# Fitting a minibinder to a Streptosporangiaceae polyketide cyclase family protein

A surface that mixes carboxylates, hydrophobic side chains and exposed loop backbone poses a difficult problem: a binder has to cover the greasy parts without leaving buried polar groups unpaired. The target here, a Streptosporangiaceae protein of the polyketide cyclase / dehydrase and lipid transport family, presented such a surface to an 84-residue helical minibinder. All structures and outcomes below were predicted by a model, not measured, and real binding may differ.

Target sequence: MGGREHHGTRALGALAEVAFGTASDLTRLDRWLPEGISAVPADGDAVTVRWRAGDREGETRCTVSVVPERLRLEWRAEGPAGASGWLEVGENGAGSSRVEVCLRTAGGGPGEETVDELLEQALRNLDREVGENFTAG

Starting binder: SKLERLRELRAMVEEAERNPGISEEAKVEILAGLLRLSGQPPNPEGLRRMFRLMREYQGLSPESIVRILRRIFERVEREVRRQQ

Computed backbone of the complex, before any changes:
Amino acid sequence: MGGREHHGTRALGALAEVAFGTASDLTRLDRWLPEGISAVPADGDAVTVRWRAGDREGETRCTVSVVPERLRLEWRAEGPAGASGWLEVGENGAGSSRVEVCLRTAGGGPGEETVDELLEQALRNLDREVGENFTAG
Amino acid sequence: SKLERLRELRAMVEEAERNPGISEEAKVEILAGLLRLSGQPPNPEGLRRMFRLMREYQGLSPESIVRILRRIFERVEREVRRQQ
């Protein structure tokens, strides 16, 4: 039953569906994932995540489930070294929204102490990326 | 007026519900109008990309996309009426 959950949340200045459209675009994850983490689509509903933590690096395949009617994205890592989790965007007024992310790790490993900081960085980057989708020219 | 624009957008959403196969540009027009009412300047090219990704990567049916537009409309309508 080991493992640790990490939670992050952030208000976004966009309609929830637009923010979710940005977050769930699997072809543009690198535009907002934090430094040291990148991801590319793989066959089917999978994404290959590459990560670097100090002198370590690795690659994890994740199965992604998109539930657009709930504005929810879920992923499950293959193998014990990967992190699984979900992202959900909720309404926060007509012109704004709030994103929540939960990330589950195996816990106790190297780099565990940076996970919350990386999550905060990712949400800041997502906020920026969502704003760019609204640029009128 | 905002209330007049809401009526126009409501009619467009209702037409999309009767005919989910309306053009992508018609869907962009609906969402752009909703964004303007919520104070968010629309980027039509970004909206086209979003609808394409909904269809191609998320596999949403035309009916599901229209349900999303209806949900957005209802949320915007509530906020506009609250301000009146």
């Amino acid at each position: 039953m080991g493992g640790r959950e990490h939670h992050g949340t952030r208000a976004l200045g966009a309609l929830a569906e637009v923010a979710f459209g940005t977050a769930s675009d699997l072809t543009r994850l690198d535009r907002w994932l934090p430094e040291g983490i990148s991801a590319v689509p793989a066959d089917g509903d999978a994404v290959t995540v590459r990560w670097r933590a100090g002198d370590r690096e690795g690659e994890t395949r994740c199965t992604v489930s998109v539930v657009p009617e709930r504005l929810r994205l879920e992923w499950r890592a293959e193998g014990p070294a990967g992190a699984s989790g979900w992202l959900e965007v909720g309404e926060n007024g007509a012109g704004s929204s709030r994103v929540e992310v939960c990330l589950r790790t195996a816990g106790g490993g190297p780099g565990e102490e940076t996970v919350d900081e990386l999550l905060e960085q990712a949400l800041r980057n997502l906020d920026r990326e969502v704003g760019e989708n609204f640029t009128a020219g | 007026s905002k209330l007049e624009r809401l009526r126009e957008l409501r009619a467009m959403v209702e037409e999309a519900e009767r005919n989910p196969g309306i053009s992508e540009e018609a869907k962009v027009e609906i969402l752009a109008g909703l964004l303007r009412l919520s104070g968010q300047p629309p980027n039509p090219e970004g909206l086209r990309r979003m609808f394409r990704l909904m269809r191609e990567y998320q596999g949403l049916s035309p009916e599901s996309i229209v349900r999303i537009l209806r949900r957005i409309f209802e949320r915007v309508e509530r906020e506009v009426r609250r301000q009146q």

Each step made one change to the parent, meaning the best design up to that point, and was compared with it.

## Step 1: R75Y

R75Y, in the binder's fourth helix, ranked lower than the parent. The arginine had formed salt bridges with target E17 and E91, whereas the tyrosine could not be placed with confidence. A neutral ring cannot balance neighboring carboxylates, which probably accounted for the drop. The parent was kept.

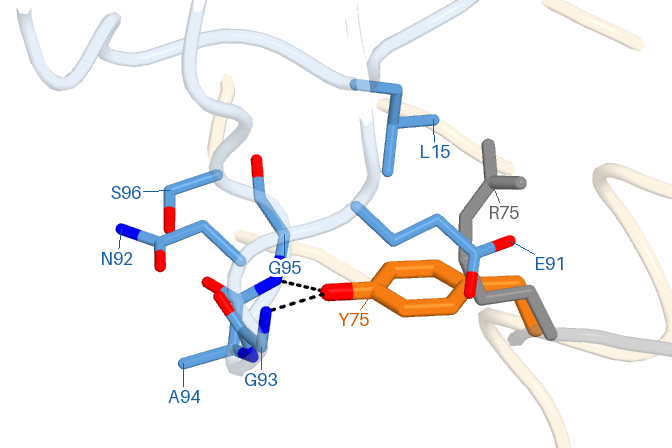
Binder R75Y near target L15, E91 and A94, with the old side chain in gray, the new one in orange and target residues in blue. Only one of the repeated predictions is pictured each time, with dashes for its possible hydrogen bonds; the text goes by what most predictions agree on, which may be fewer bonds.

## Step 2: L35Y

Tyrosine in place of L35, in the binder's second helix, also lowered the ranking and was discarded. Leucine had made a hydrophobic contact with target L15, and no reliable arrangement emerged for its replacement. A broad, rigid ring with a polar tip may have been hard to accommodate there.

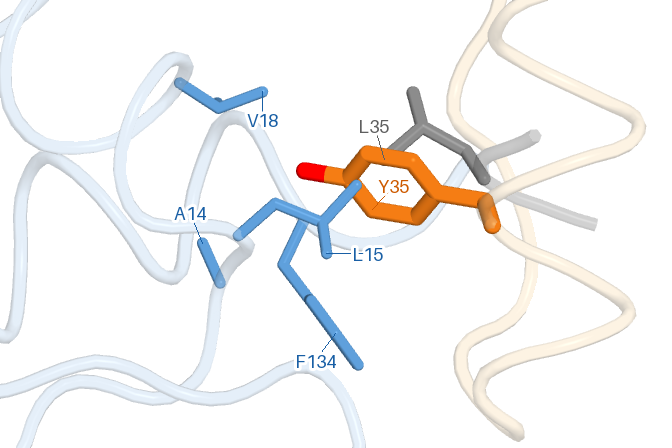
Binder L35Y with target A14, L15, V18 and F134.

## Step 3: S64T

S64T left the ranking about where it was, so serine stayed. This fourth-helix residue had only grazed target E69, and threonine made no consistent contact. Elsewhere, binder Q58 came to rest against target P68, without evident benefit.

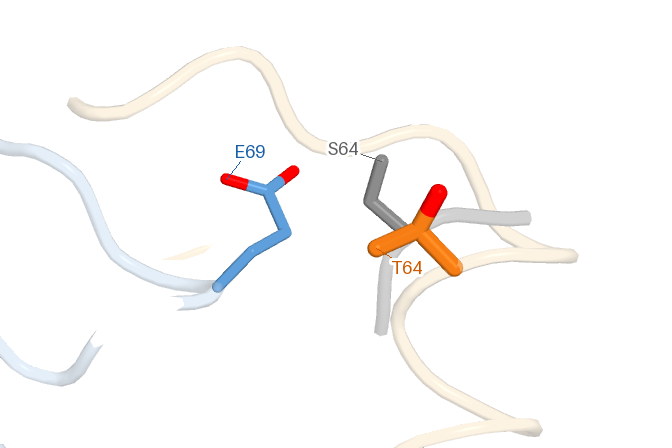
Binder S64T with target E69.

## Step 4: R75Q

With glutamine at binder position 75, the design ranked lower and was set aside. The model gave no dependable geometry to replace the salt bridges to target E17 and E91. Glutamine can donate hydrogen bonds but is uncharged and shorter than arginine, so polarity alone seemed insufficient.

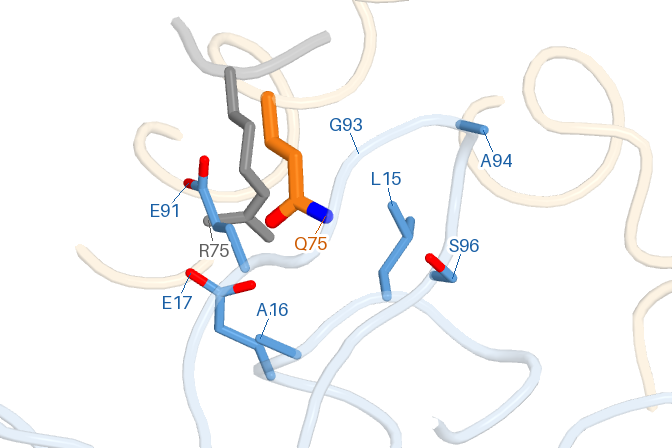
Binder R75Q with target L15, E17, E91 and A94.

## Step 5: P41I

P41I, in the loop between the binder's second and third helices, ranked level with the parent and was not adopted. Proline had brushed target F134 and A136, and isoleucine touched these and T135 just as lightly. Binder Q40, N43 and I68 lost contact with target A14, T135 and E17, respectively, at no apparent cost.

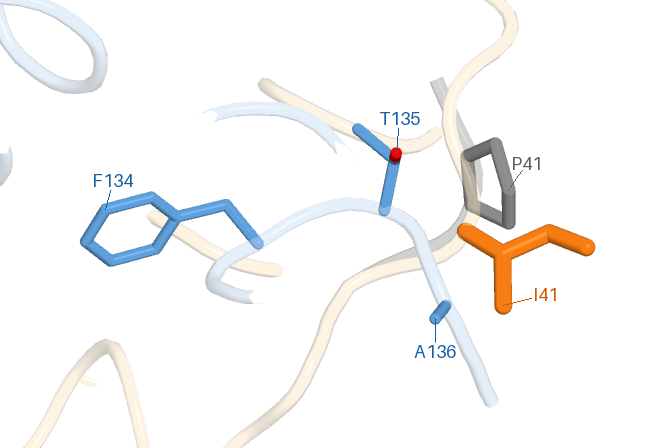
Binder P41I with target F134, T135 and A136.

## Step 6: R67K

Exchanging R67 for lysine in the binder's fourth helix made little difference, and the parent stood. Neither residue engaged the target steadily. Other contacts shifted: binder N43 traded target T135 for N133, binder Y57 reached target D45 and V66, and binder I68 left target E17.

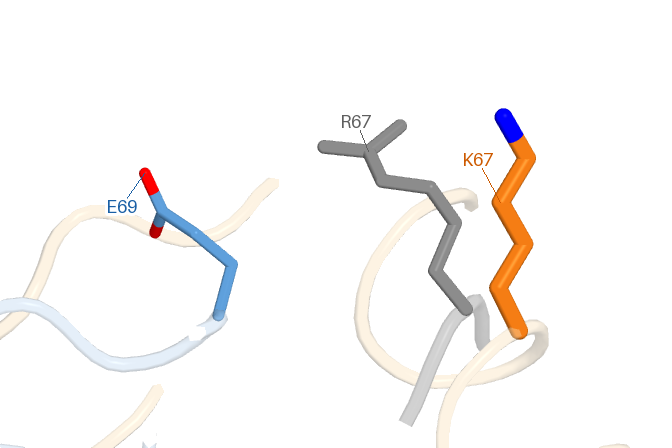
Binder R67K with target E69.

## Step 7: R71K

R71K, a turn further along that helix, ranked about the same and was not retained. Arginine had formed a salt bridge with target E17 and a hydrogen bond to the backbone of target E69. Lysine held no lasting contact, although binder Q58 gained one with target P68. Those particular arginine bonds therefore looked dispensable, perhaps because lysine still supplied positive charge near an acidic surface.

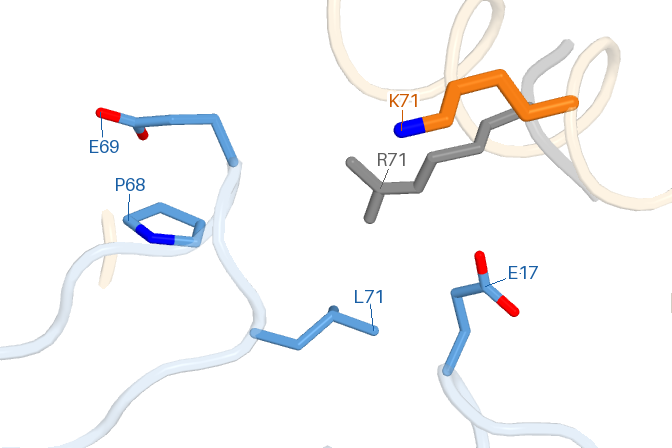
Binder R71K with target E17, P68, E69 and L71.

## Step 8: R75N

Asparagine at binder position 75 ranked lower, leaving arginine in place. Where the parent had paired with target E17 and E91, the short amide had no well-defined placement. Tyrosine, glutamine and asparagine had now all fallen behind, suggesting that this position needed arginine's charge, its reach, or both.

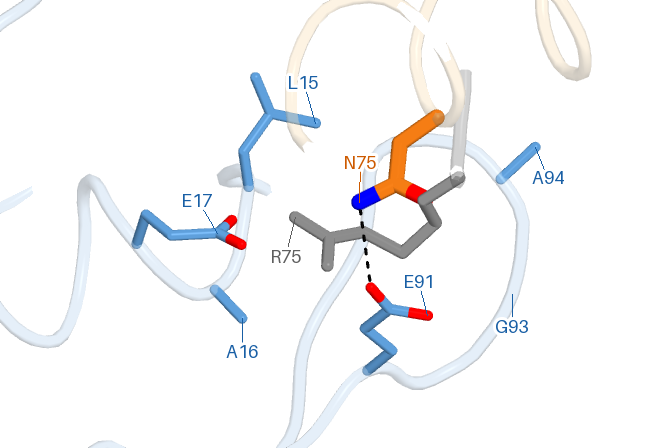
Binder R75N with target A16, E17, E91 and G93.

## Step 9: R71V

R71V ranked far lower and was rejected. The arginine's bonds to target E17 and E69 gave way to an uncertain arrangement. Because lysine had lost the same bonds without penalty, their absence was an unlikely explanation by itself. Valine also removes the charge, shortens the side chain and branches close to the backbone, which suits helices poorly. Any of these could have contributed.

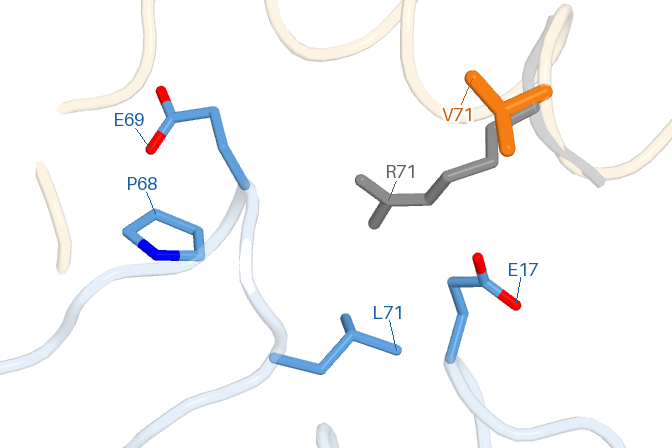
Binder R71V with target E17, P68, E69 and L71.

## Step 10: I72L

Replacing I72 with leucine in the binder's fourth helix sent the ranking far lower, so isoleucine remained. It had nestled against target L15 and E17, while the model could not settle on a position for leucine. The two residues are isomers of similar hydrophobicity, which pointed to side-chain shape as the likely requirement.

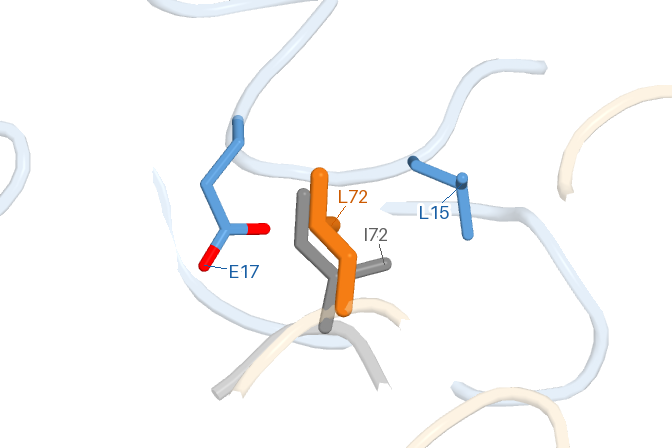
Binder I72L with target L15 and E17.

## Step 11: N43K

N43K, in the loop before the binder's third helix, ranked higher and became the new parent. Asparagine had touched target F134 and T135. Lysine lay along the whole target stretch from E132 to A136 and donated a hydrogen bond to the E132 backbone, while its own main chain bonded to that of F134.

Lysine's long hydrocarbon stem can cover a surface while its amino group reaches a carbonyl, which plausibly suited this end of the target chain. Meanwhile, binder Q58 gained contact with target P68 but lost its hydrogen bond to target S24, and binder I68 parted from target E17.

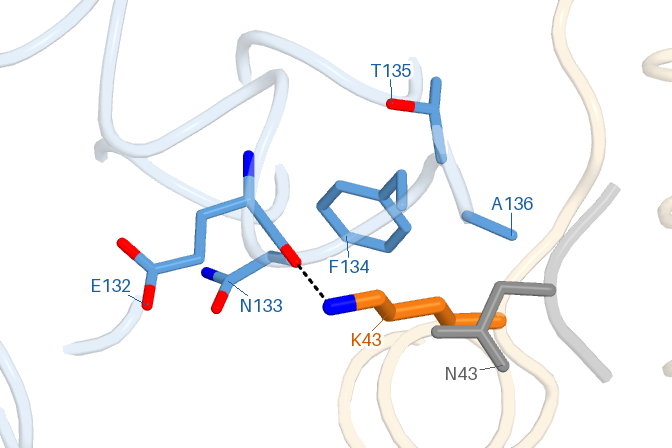
Binder N43K with target residues E132 through A136.

## Step 12: K43S

Serine at the same position ranked lower than the new parent, which kept its lysine. It hydrogen-bonded to the backbone of target N133 and touched F134, but covered much less of that segment. The main-chain bond between binder P41 and target A136 also disappeared, as did the contact of binder M50 with target F134. Like asparagine, serine was probably too short to hold the target's tail as fully.

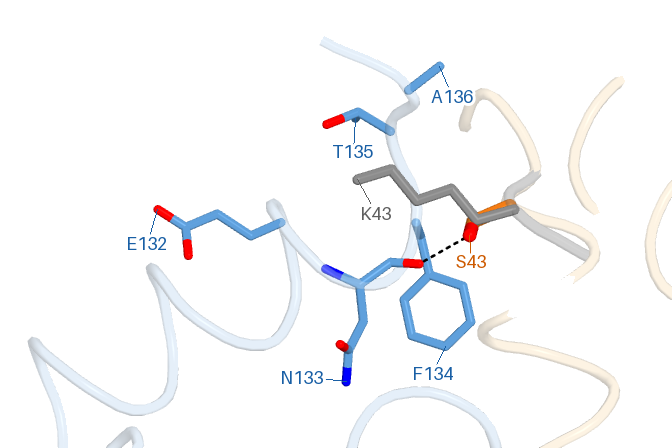
Binder K43S with target residues E132 through A136.

## Step 13: I72K

I72K produced a far lower ranking and was dropped. In this parent, isoleucine rested against target E17. Lysine touched target L15 and E17 and formed salt bridges with E17 and E91, yet binder P41 and K43 lost their main-chain bonds to target A136 and F134.

Attractive local contacts thus came with losses elsewhere, and stripping water from a charged group may have added a cost. Together with the leucine result, this suggested a position fitted to isoleucine's shape.

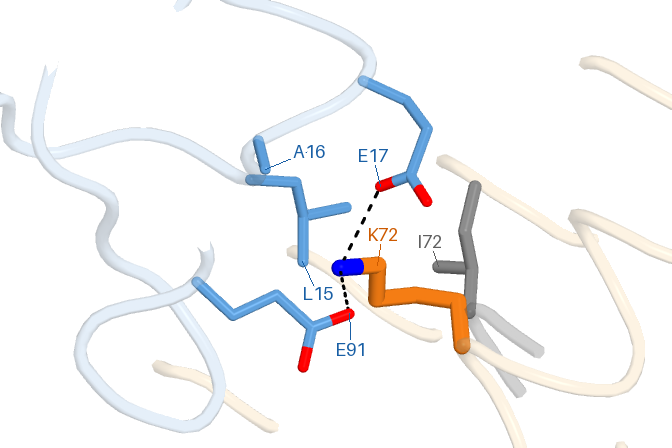
Binder I72K with target L15, A16, E17 and E91.

## Step 14: L53A

Trimming L53 to alanine in the binder's third helix left the ranking essentially unchanged, and leucine was retained. Both side chains contacted target D25. Binder Q58 recovered its hydrogen bond to target S24, while binder R49 lost its salt bridge to target D25. Hydrophobic bulk apparently added little beside this aspartate.

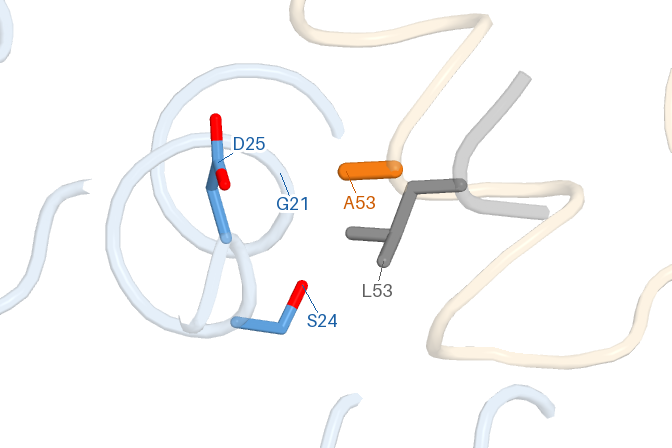
Binder L53A with target G21, S24 and D25.

## Step 15: L35M

L35M ranked far higher and was carried forward alongside N43K. Leucine had leaned on target L15, whereas methionine met target F134. Its unbranched, flexible chain and polarizable sulfur suit aromatic neighbors, and may have allowed a fit unavailable to branched leucine or rigid tyrosine.

Binder Q58 also regained its hydrogen bond to target S24. The gain came even though binder K43 no longer lay against target E132 and binder R49 lost its salt bridge with target D25.

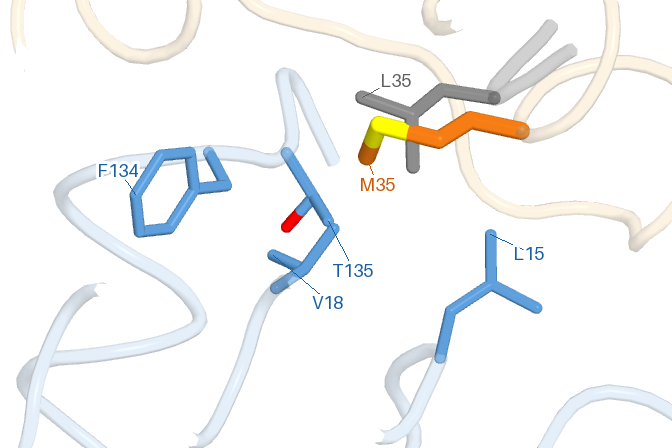
Binder L35M with target L15, V18, F134 and T135.

## Step 16: Y57Q

Glutamine in place of Y57, in the binder's third helix, moved the design higher and joined the parent. Neither residue made a persistent contact with the target, and no contacts were gained or lost elsewhere. The contacts did not explain this improvement.

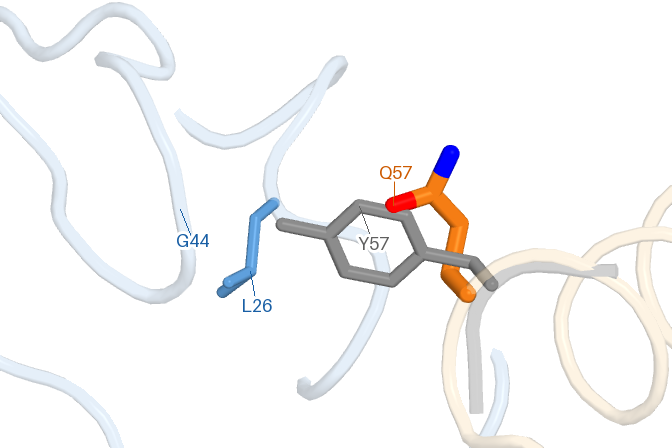
Binder Y57Q with target L26 and G44.

## Step 17: E79L

E79L, near the end of the binder's fourth helix, ranked on a par with the parent and was not kept. Glutamate and leucine both sat against target A94, suggesting that this contact did not depend on charge.

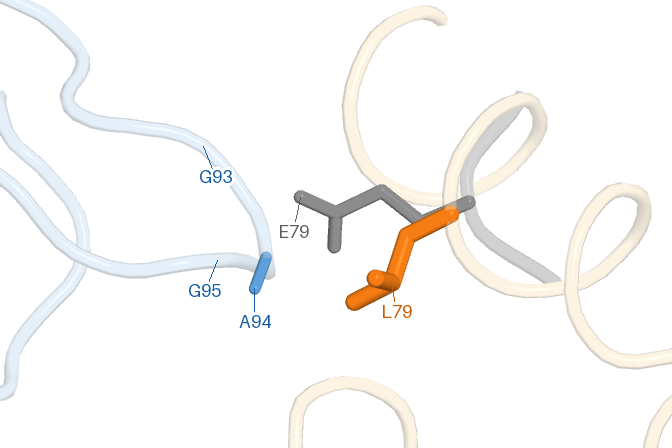
Binder E79L with target G93, A94 and G95.

## The resulting design

The best design combined N43K, L35M and Y57Q. It ranked far higher than the start, and its interface was predicted with confidence.

Final binder: SKLERLRELRAMVEEAERNPGISEEAKVEILAGLMRLSGQPPKPEGLRRMFRLMREQQGLSPESIVRILRRIFERVEREVRRQQ

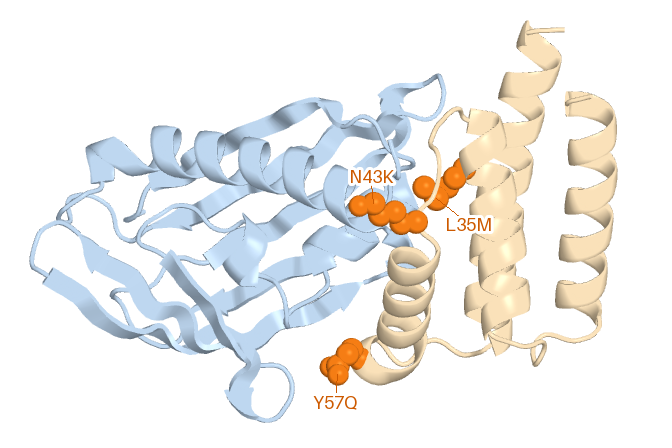
The final complex, with the target in pale blue, the binder in pale orange and the side chains changed by L35M, N43K and Y57Q as orange spheres.

## What this target wants from a binder

The predictions favored close engagement of the target's C-terminal segment around F134. At binder position 35, flexible methionine did best. At position 43, long lysine outranked shorter polar residues. In the final model, binder L47 and M50 added hydrophobic contact with target F134, and the main chains of binder P41 and K43 hydrogen-bonded to the target's tail.

At the acidic patch formed by target E17 and E91, the predictions favored arginine at binder position 75, a long positive residue at 71, either arginine or lysine, and isoleucine at 72. Glutamine was preferred to tyrosine at binder position 57 for reasons that remained unclear, while positions 41, 53, 64, 67 and 79 each tolerated the one alternative tried.

On this computed evidence, the binder residues to avoid were neutral ones at 75, valine at 71, leucine or lysine at 72, tyrosine at 35 and short polar side chains at 43.